A valine on one strand of the target touches two loops of the starting nanobody at once. Around it lie nonpolar helix surfaces and a loop that offers backbone hydrogen-bonding groups. The target is a DUF302 domain-containing protein from Hyphomicrobiales, possibly just one domain of it.

Target sequence: MRFALFTRTLPANVRVYINPAHVVAVDTFANYTRIHTLAAAQDSIGPMHTIGVVEGIDQVISALQHAATG

Starting nanobody (VHH): QVQLVESGGGLVQAEGSLRLSCLVSGDSFSIFLLGWYRQAPGKQREFVARINGFGVIVYADSVRGRFTISKDNSKKTLYLQMGSLQPEDTAVYYCRLLSFGSYWGQGTQVTVSS

Backbone model:
């Protein structure tokens, strides 16, 4: 299992590694892509985290799929 | 509106097998994370297994190698194949869908006798 690397919209130009195993959903919002992940605890029933990234949704999905299979 | 209905629970002898099903109703196009949880009497609800939209599967350590999670997107059904069952697996098993909201089924009882 590999992590996928993206660039956050806020704070700008900050890189983030995303574990594909924690991804719940990916969608578009305004001018950026959102990656929705599980909360910090592995078994958490709490709210999701949302991370905005500058990469386009097709690029994000491809990178996550590659990391999940690689 | 999303509804989850578990089935397949019951009484089984130790070392036996059981297959749980969870039918997901509603038009949830972006179903990315589905999972099974369980709650034994007097204990907190605990994670069992999950599968996301990229096909990444995670198991709790206590069930790895014995349980298999899968889904059938055409039937909108999540499965849990449970093998090598032990009395410690006795619990109410819950199906969960996590999208932009968290949705739970009502649970199905699994009882493993010695």
């Amino acid at each position: 299992m590999r992590f996928a690397l993206f660039t956050r919209t806020l704070p700008a130009n900050v890189r983030v590694y995303i574990n594909p195993a924690h991804v719940v959903a990916v969608d578009t919002f305004a001018n950026y892509t959102r990656i929705h992940t599980l909360a910090a605890a592995q078994d958490s029933i709490g709210p999701m985290h949302t991370i905005g990234v500058v990469e386009g949704i097709d690029q994000v999905i491809s990178a996550l799929q590659h990391a999940a299979t690689g | 509106q999303v509804q989850l209905v578990e089935s397949g629970g019951g009484l089984v002898q130790a070392e036996g097998s059981l297959r749980l099903s969870c039918l997901v109703s509603g038009d949830s196009f972006s179903i990315f994370l589905l999972g099974w949880y369980r709650q034994a009497p007097g204990k907190q609800r605990e994670f069992v297994a999950r599968i996301n939209g990229f096909g990444v599967i995670v198991y709790a350590d206590s069930v790895r190698g014995r349980f298999t999670i899968s889904k059938d997107n055409s039937k909108k059904t999540l499965y849990l194949q449970m093998g090598s069952l032990q009395p410690e697996d006795t619990a109410v098993y819950y199906c969960r869908l996590l999208s932009f909201g968290s949705y739970w089924g009502q649970g199905t009882q699994v009882t493993v006798s010695s």

All structures and binding changes here are computed, and none is confirmed by measurement. Residues are numbered sequentially along each chain. Every edit is made in the binder, and each candidate is compared with the parent sequence, the best design so far.

If L33F+R50W+L98Y is built into the starting design, the target is predicted to find it a far looser partner. Originally, binder L33 and L98 both touch that valine, target V24, while L33 and R50 meet target L38. The candidate has no reliable docked structure. Three aromatic rings may crowd this surface, though none can be blamed individually.

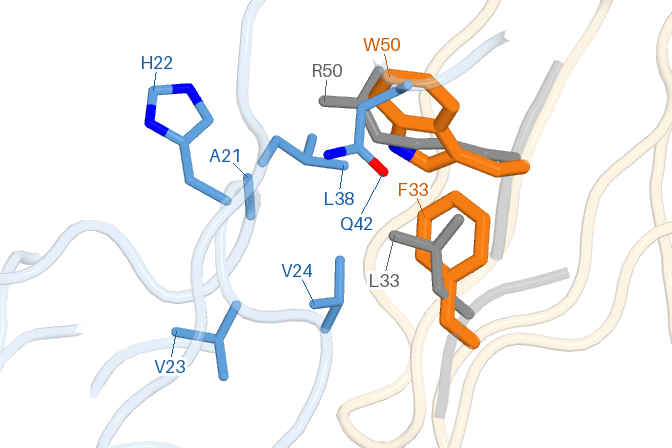
R50W and L33F near target V23, V24, L38 and Q42, with old side chains gray, new ones orange and target residues blue. Here and below, any dashes link polar atoms that lie close in one sampled model; the text follows the consensus of the predictions, so the two can differ.

For L33F+R96L+S99N, predicted binding is about level with the parent sequence, which stays. Binder F33 keeps the leucine's contacts with target V24 and L38, so a ring can fit here. In CDR3, L96 still rests against target I45 but lacks the arginine's hydrogen bond to the target S44 backbone. Position 99 remains peripheral.

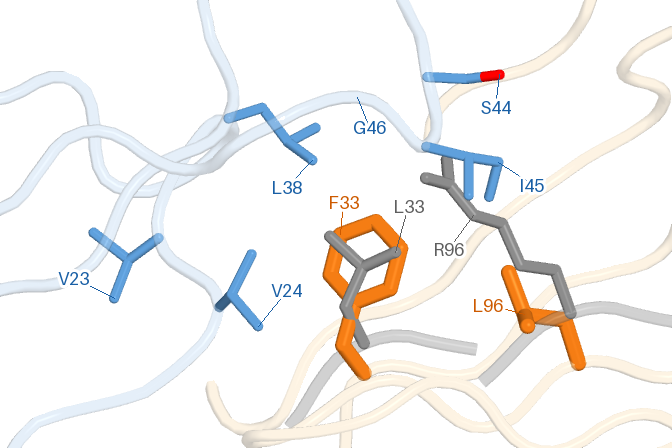
L33F and R96L near target V24, L38, S44 and I45.

With S30L+V56F+L98Q+F100N, predicted binding improves, and this becomes the parent sequence. In CDR2, F56 covers target P20, A21 and A68, small nonpolar residues that suit a broad ring. In CDR3, Q98 keeps the contacts with target V24 and M48, while N100 retains target H36 and leaves D27. Binder L30 makes no steady contact, but nearby I31 reaches target I61, and L33 pairs its backbone with target V24. The gain belongs to the four edits together.

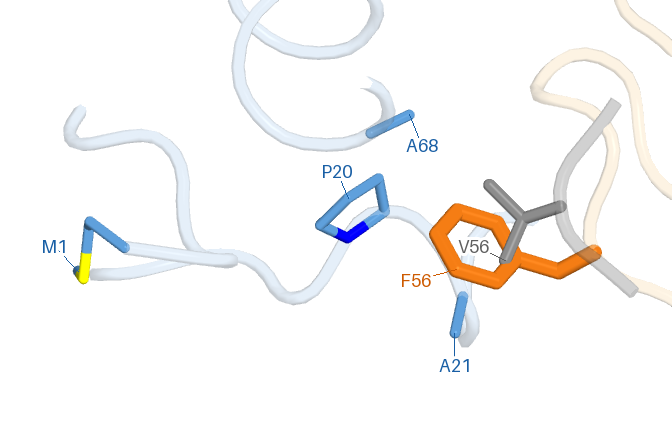
V56F near target M1, P20, A21 and A68.

The computed outcome of L33I+R50S+F56L+N100G is strongly negative, with no dependable binding arrangement. In the parent sequence, R50 hydrogen-bonds to the target A41 backbone and F56 covers the patch around target P20. Serine has much less reach and leucine less surface, so several supports may weaken together.

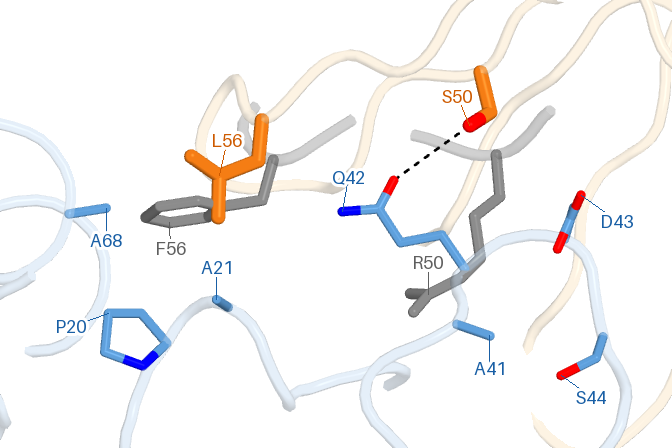
F56L and R50S near target P20, A21, A41, S44 and A68.

Given F54Y, the candidate is expected to fall far short of the parent sequence. The CDR2 phenylalanine sits against target P20, V23, L64 and Q65, and with tyrosine the model finds no convincing fit. Only a hydroxyl is added, which suggests that this largely nonpolar site lacks room or a hydrogen-bonding partner for it.

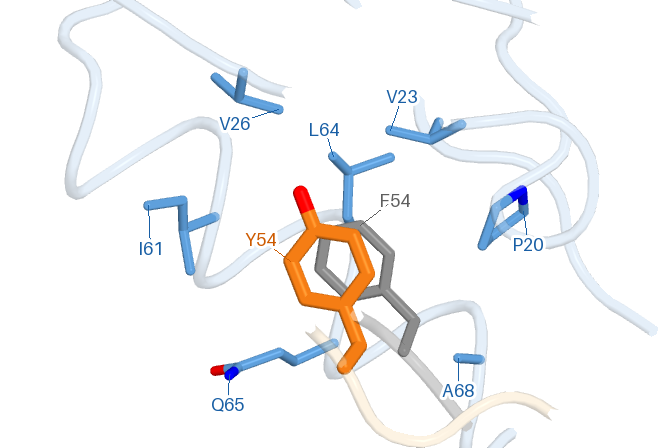
F54Y near target P20, V23, L64 and Q65.

What F56V does is reduce predicted binding. Valine touches target M1 and A21 but gives up P20 and A68, and binder N52 loses its hydrogen bond to the target A21 backbone. This lone reversal supports a real contribution from the ring, probably through spanning the patch and steadying CDR2.

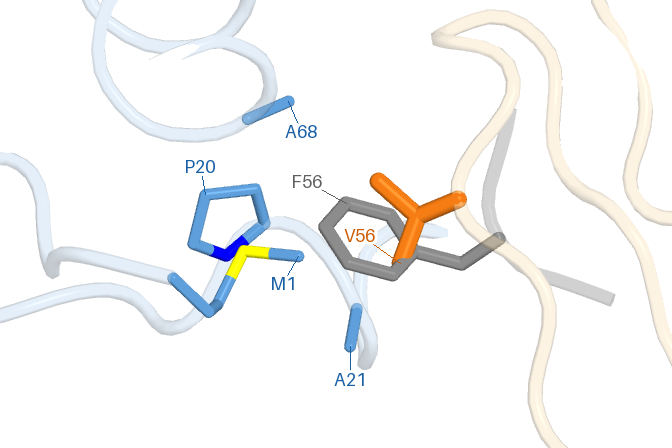
F56V near target M1, P20, A21 and A68.

If I31V is introduced, the target is predicted to gain a tighter partner, and the edit is carried forward. This CDR1 valine keeps target V26 and I61 and adds A25, which binder F32 releases. Being one carbon smaller may let it settle closer to the target strand.

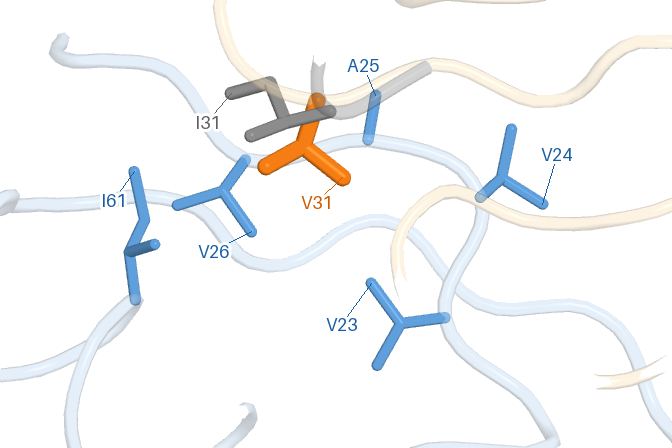
I31V near target A25, V26 and I61.

For N100F, the predicted result is a large loss. Phenylalanine keeps target H36 and adds D27, while binder V31 loses target V26. A nonpolar ring may be a poor neighbour for the aspartate's charge, or may shift CDR1. Touching more of the target does not guarantee a better design.

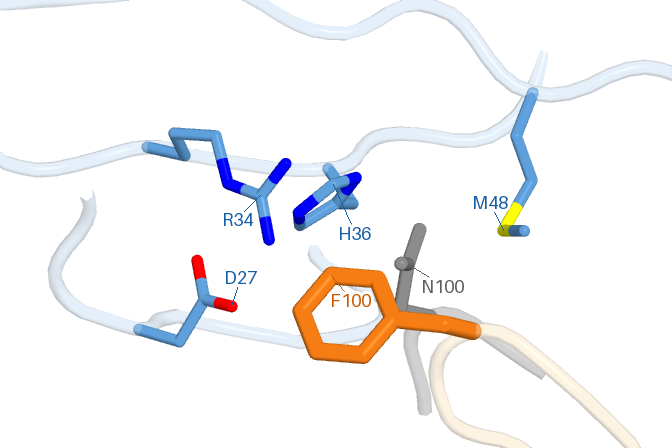
N100F near target D27, R34, H36 and M48.

With L30S+V31L+F56V, predicted binding suffers badly. In the parent sequence, L30 now lies against target I57 and I61, and serine makes no steady contact there. Binder L31 only grazes target V24, abandoning A25, V26 and I61, while V56 misses target P20. CDR1 appears to lose its nonpolar footing, on top of an edit already unfavorable alone.

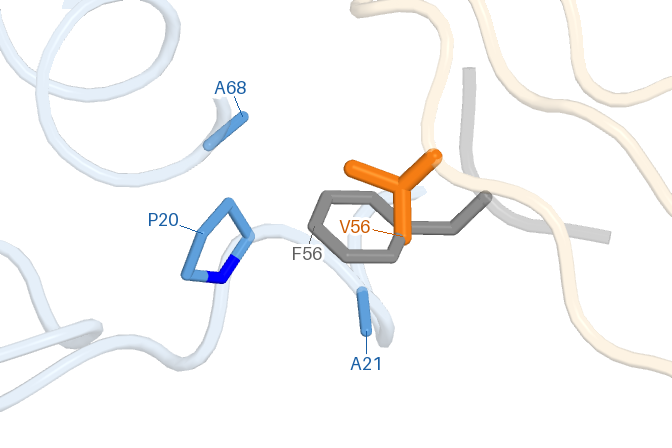
F56V near target P20, A21 and A68.

Computed against the parent sequence, V31I+F56V+N100F is much worse. Binder I31 has no lasting contact, and the backbone pairing of binder L33 with target V24 disappears. V56 still reaches the patch around target P20, and F100 meets target D27 and H36. Each edit reverses a choice favored in a single-edit comparison, so the direction is consistent.

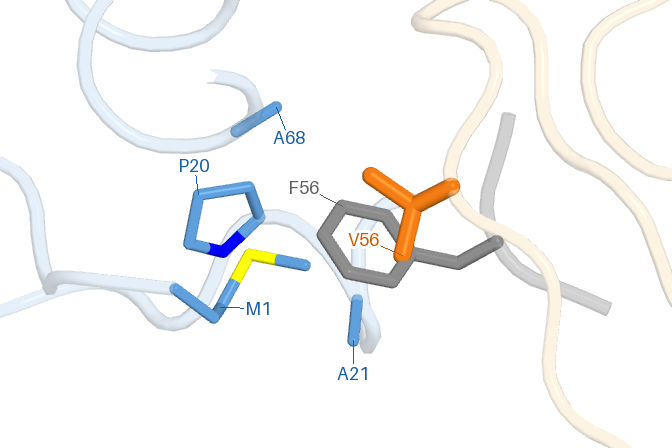
F56V beside target M1, P20, A21 and A68.

Given V31I+F56V+Q98L+N100F, the candidate is expected to trail the parent sequence by a wide margin. Binder L98 touches target M48 as well as V24, and R50 forms a salt bridge with target D43. However, I31 only skims the strand, and hydrogen bonds to the target backbone at A21, V24 and Q42 vanish. The new contacts apparently cannot compensate.

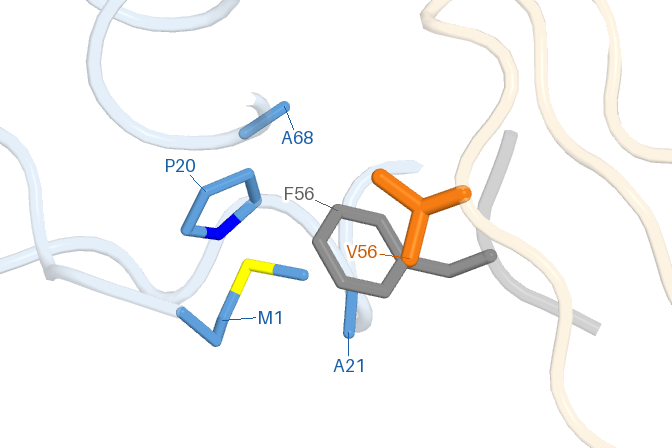
F56V with target M1, P20, A21 and A68.

The effect of L30P+V31M+F32H+R50I is a sharp drop in predicted binding. Binder P30 leaves the target helix, and M31 keeps only target I61, although H32 picks up target A25. Isoleucine at 50 cannot replace the arginine's hydrogen bonds to the backbone of target A39, A40 and Q42. Both the CDR1 packing and the hold on that loop seem to weaken.

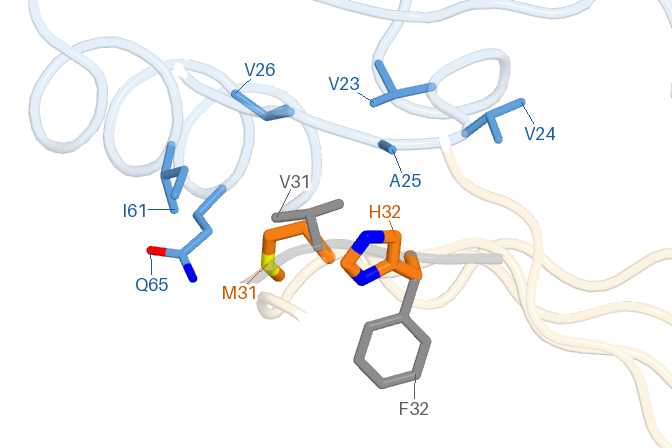
V31M and F32H near target V24, A25, V26 and I61.

If L33T+G53A+I57T is made, the target is predicted to bind it more tightly, and it becomes the parent sequence. Binder T33 preserves the packing and backbone pairing with target V24 and adds a side-chain hydrogen bond to that residue's backbone. Binder A53 and T57 make no steady contact, though binder V58 now meets target A40. The threonine hydroxyl is a plausible cause, but it is not tested alone.

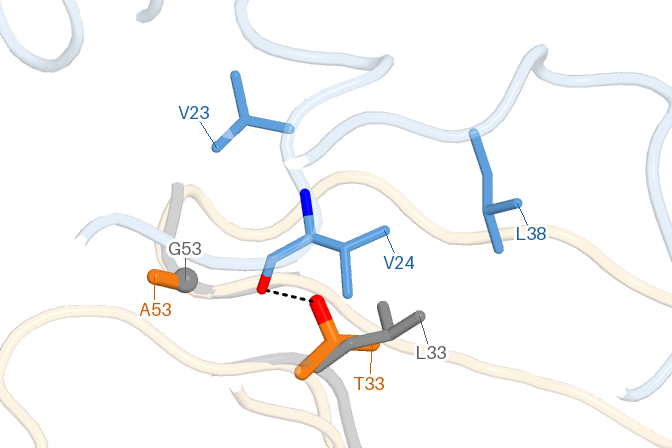
L33T and G53A near target V23, V24 and L38.

For V31Y+N52V+F56I, predicted binding falls steeply, and no credible complex emerges. In the parent sequence, V31 packs closely and pairs its backbone with target V26, while N52 hydrogen-bonds to the backbone of target P20 and V23. Tyrosine may be too bulky, valine's side chain cannot make those bonds, and isoleucine removes the ring at 56.

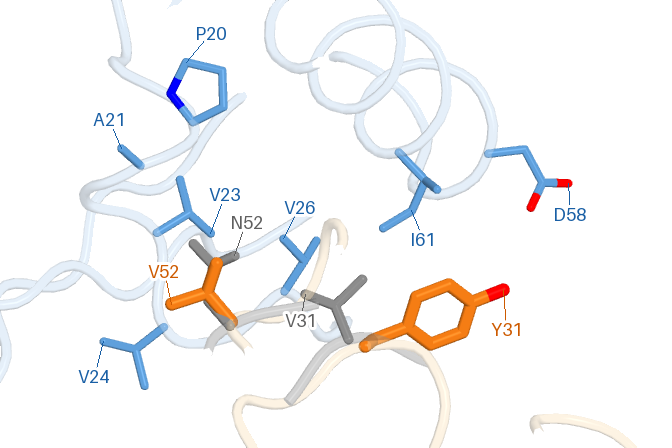
V31Y and N52V near target P20, V23, V26 and I61.

With F32I+R50K+F56E+N100T, modelled binding suffers heavily and the docking becomes uncertain. Binder F32 and N100 only brush the target beforehand, so suspicion falls on the other edits. Lysine keeps the charge at 50 but lacks arginine's branched hydrogen-bonding group, and glutamate brings charge to the nonpolar patch around target P20.

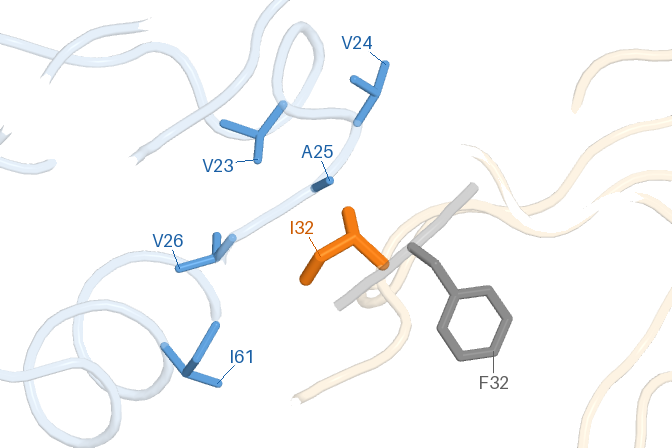
F32I near target V24, A25 and V26.

The computed outcome of R50T+F54S+Q98M is also strongly negative, with no trustworthy placement on the target. Threonine is probably too short to reach target A39 and Q42 as arginine does. Serine removes the ring lying against target V23, L64, Q65 and A68. The effect of methionine beside target V24 and M48 cannot be separated.

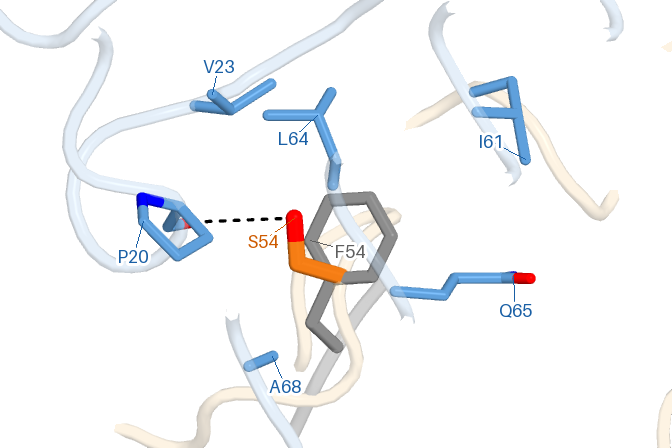
F54S near target V23, L64, Q65 and A68.

Given N52S, the candidate is expected to bind far more weakly, and the model cannot position it with confidence. Serine is polar too, but shorter, and its hydroxyl probably cannot bridge the backbone of target P20 and V23 as the asparagine amide does.

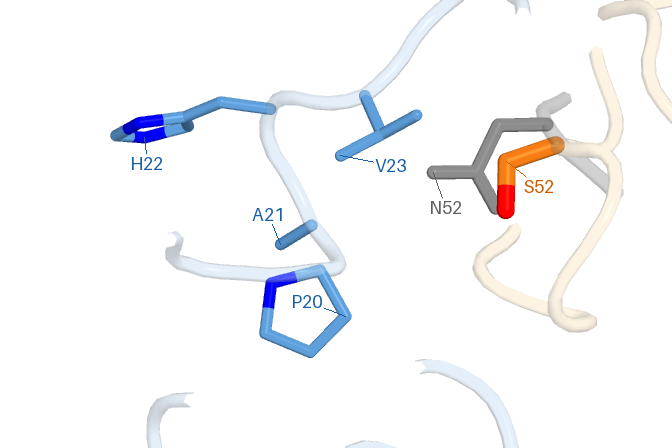
N52S near target P20, A21 and V23.

What F56Q+R96K+N100T does is greatly reduce predicted binding. Binder Q56 touches target M1 and A21 but loses P20 and A68, much as valine does in the lone F56V edit. Binder K96 gives up a marginal contact, T100 meets target H36, and Q98 loses target M48. The missing ring is a likely contributor.

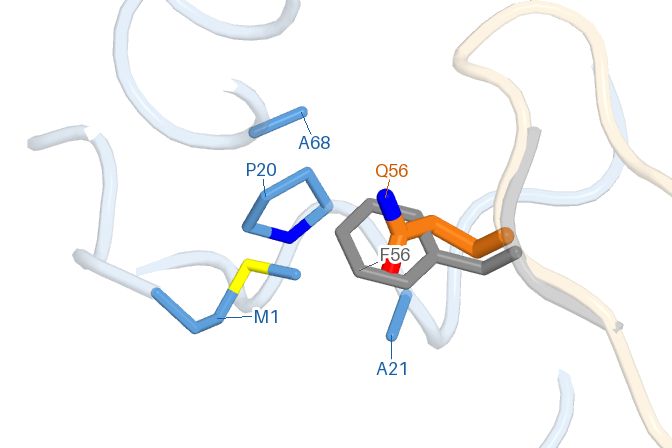
F56Q near target M1, P20, A21 and A68.

The best design carries S30L+I31V+L33T+G53A+V56F+I57T+L98Q+F100N. It is predicted to bind far better than the start, with a confidently modelled interface.

Final sequence: QVQLVESGGGLVQAEGSLRLSCLVSGDSFLVFTLGWYRQAPGKQREFVARINAFGFTVYADSVRGRFTISKDNSKKTLYLQMGSLQPEDTAVYYCRLQSNGSYWGQGTQVTVSS

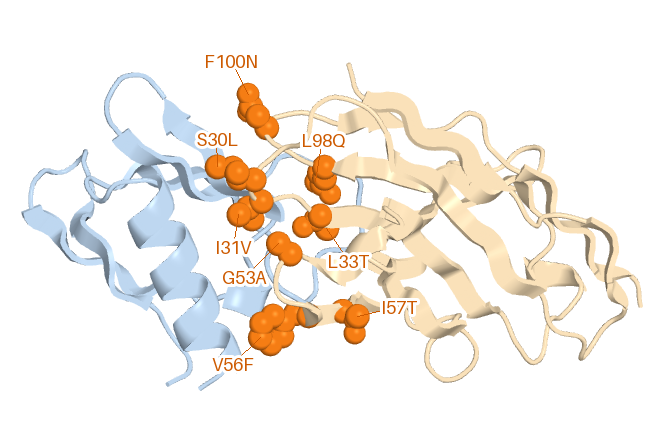
The final complex, with the target pale blue, the binder pale orange and side chains that differ from the start shown as orange spheres.

The predictions favor a binder that fits closely along the target strand at V24 to V26 and covers the nonpolar helix surfaces beside it. In CDR1, that means a compact valine at 31, with leucine at 30 against target I57 and I61 and threonine at 33 bonding to target V24, though the last two are supported only in combinations. In CDR2, they favor asparagine at 52 for the target backbone and phenylalanines at 54 and 56 for the patches around target L64 and P20. Arginine at 50 reaches the target loop, and every candidate replacing it fares poorly, always with other edits present. In CDR3, glutamine serves at 98, and asparagine is preferred to phenylalanine at 100. The changes to avoid are extra bulk at 31, a shorter side chain at 52, a hydroxyl on the ring at 54, and smaller or polar replacements at 56.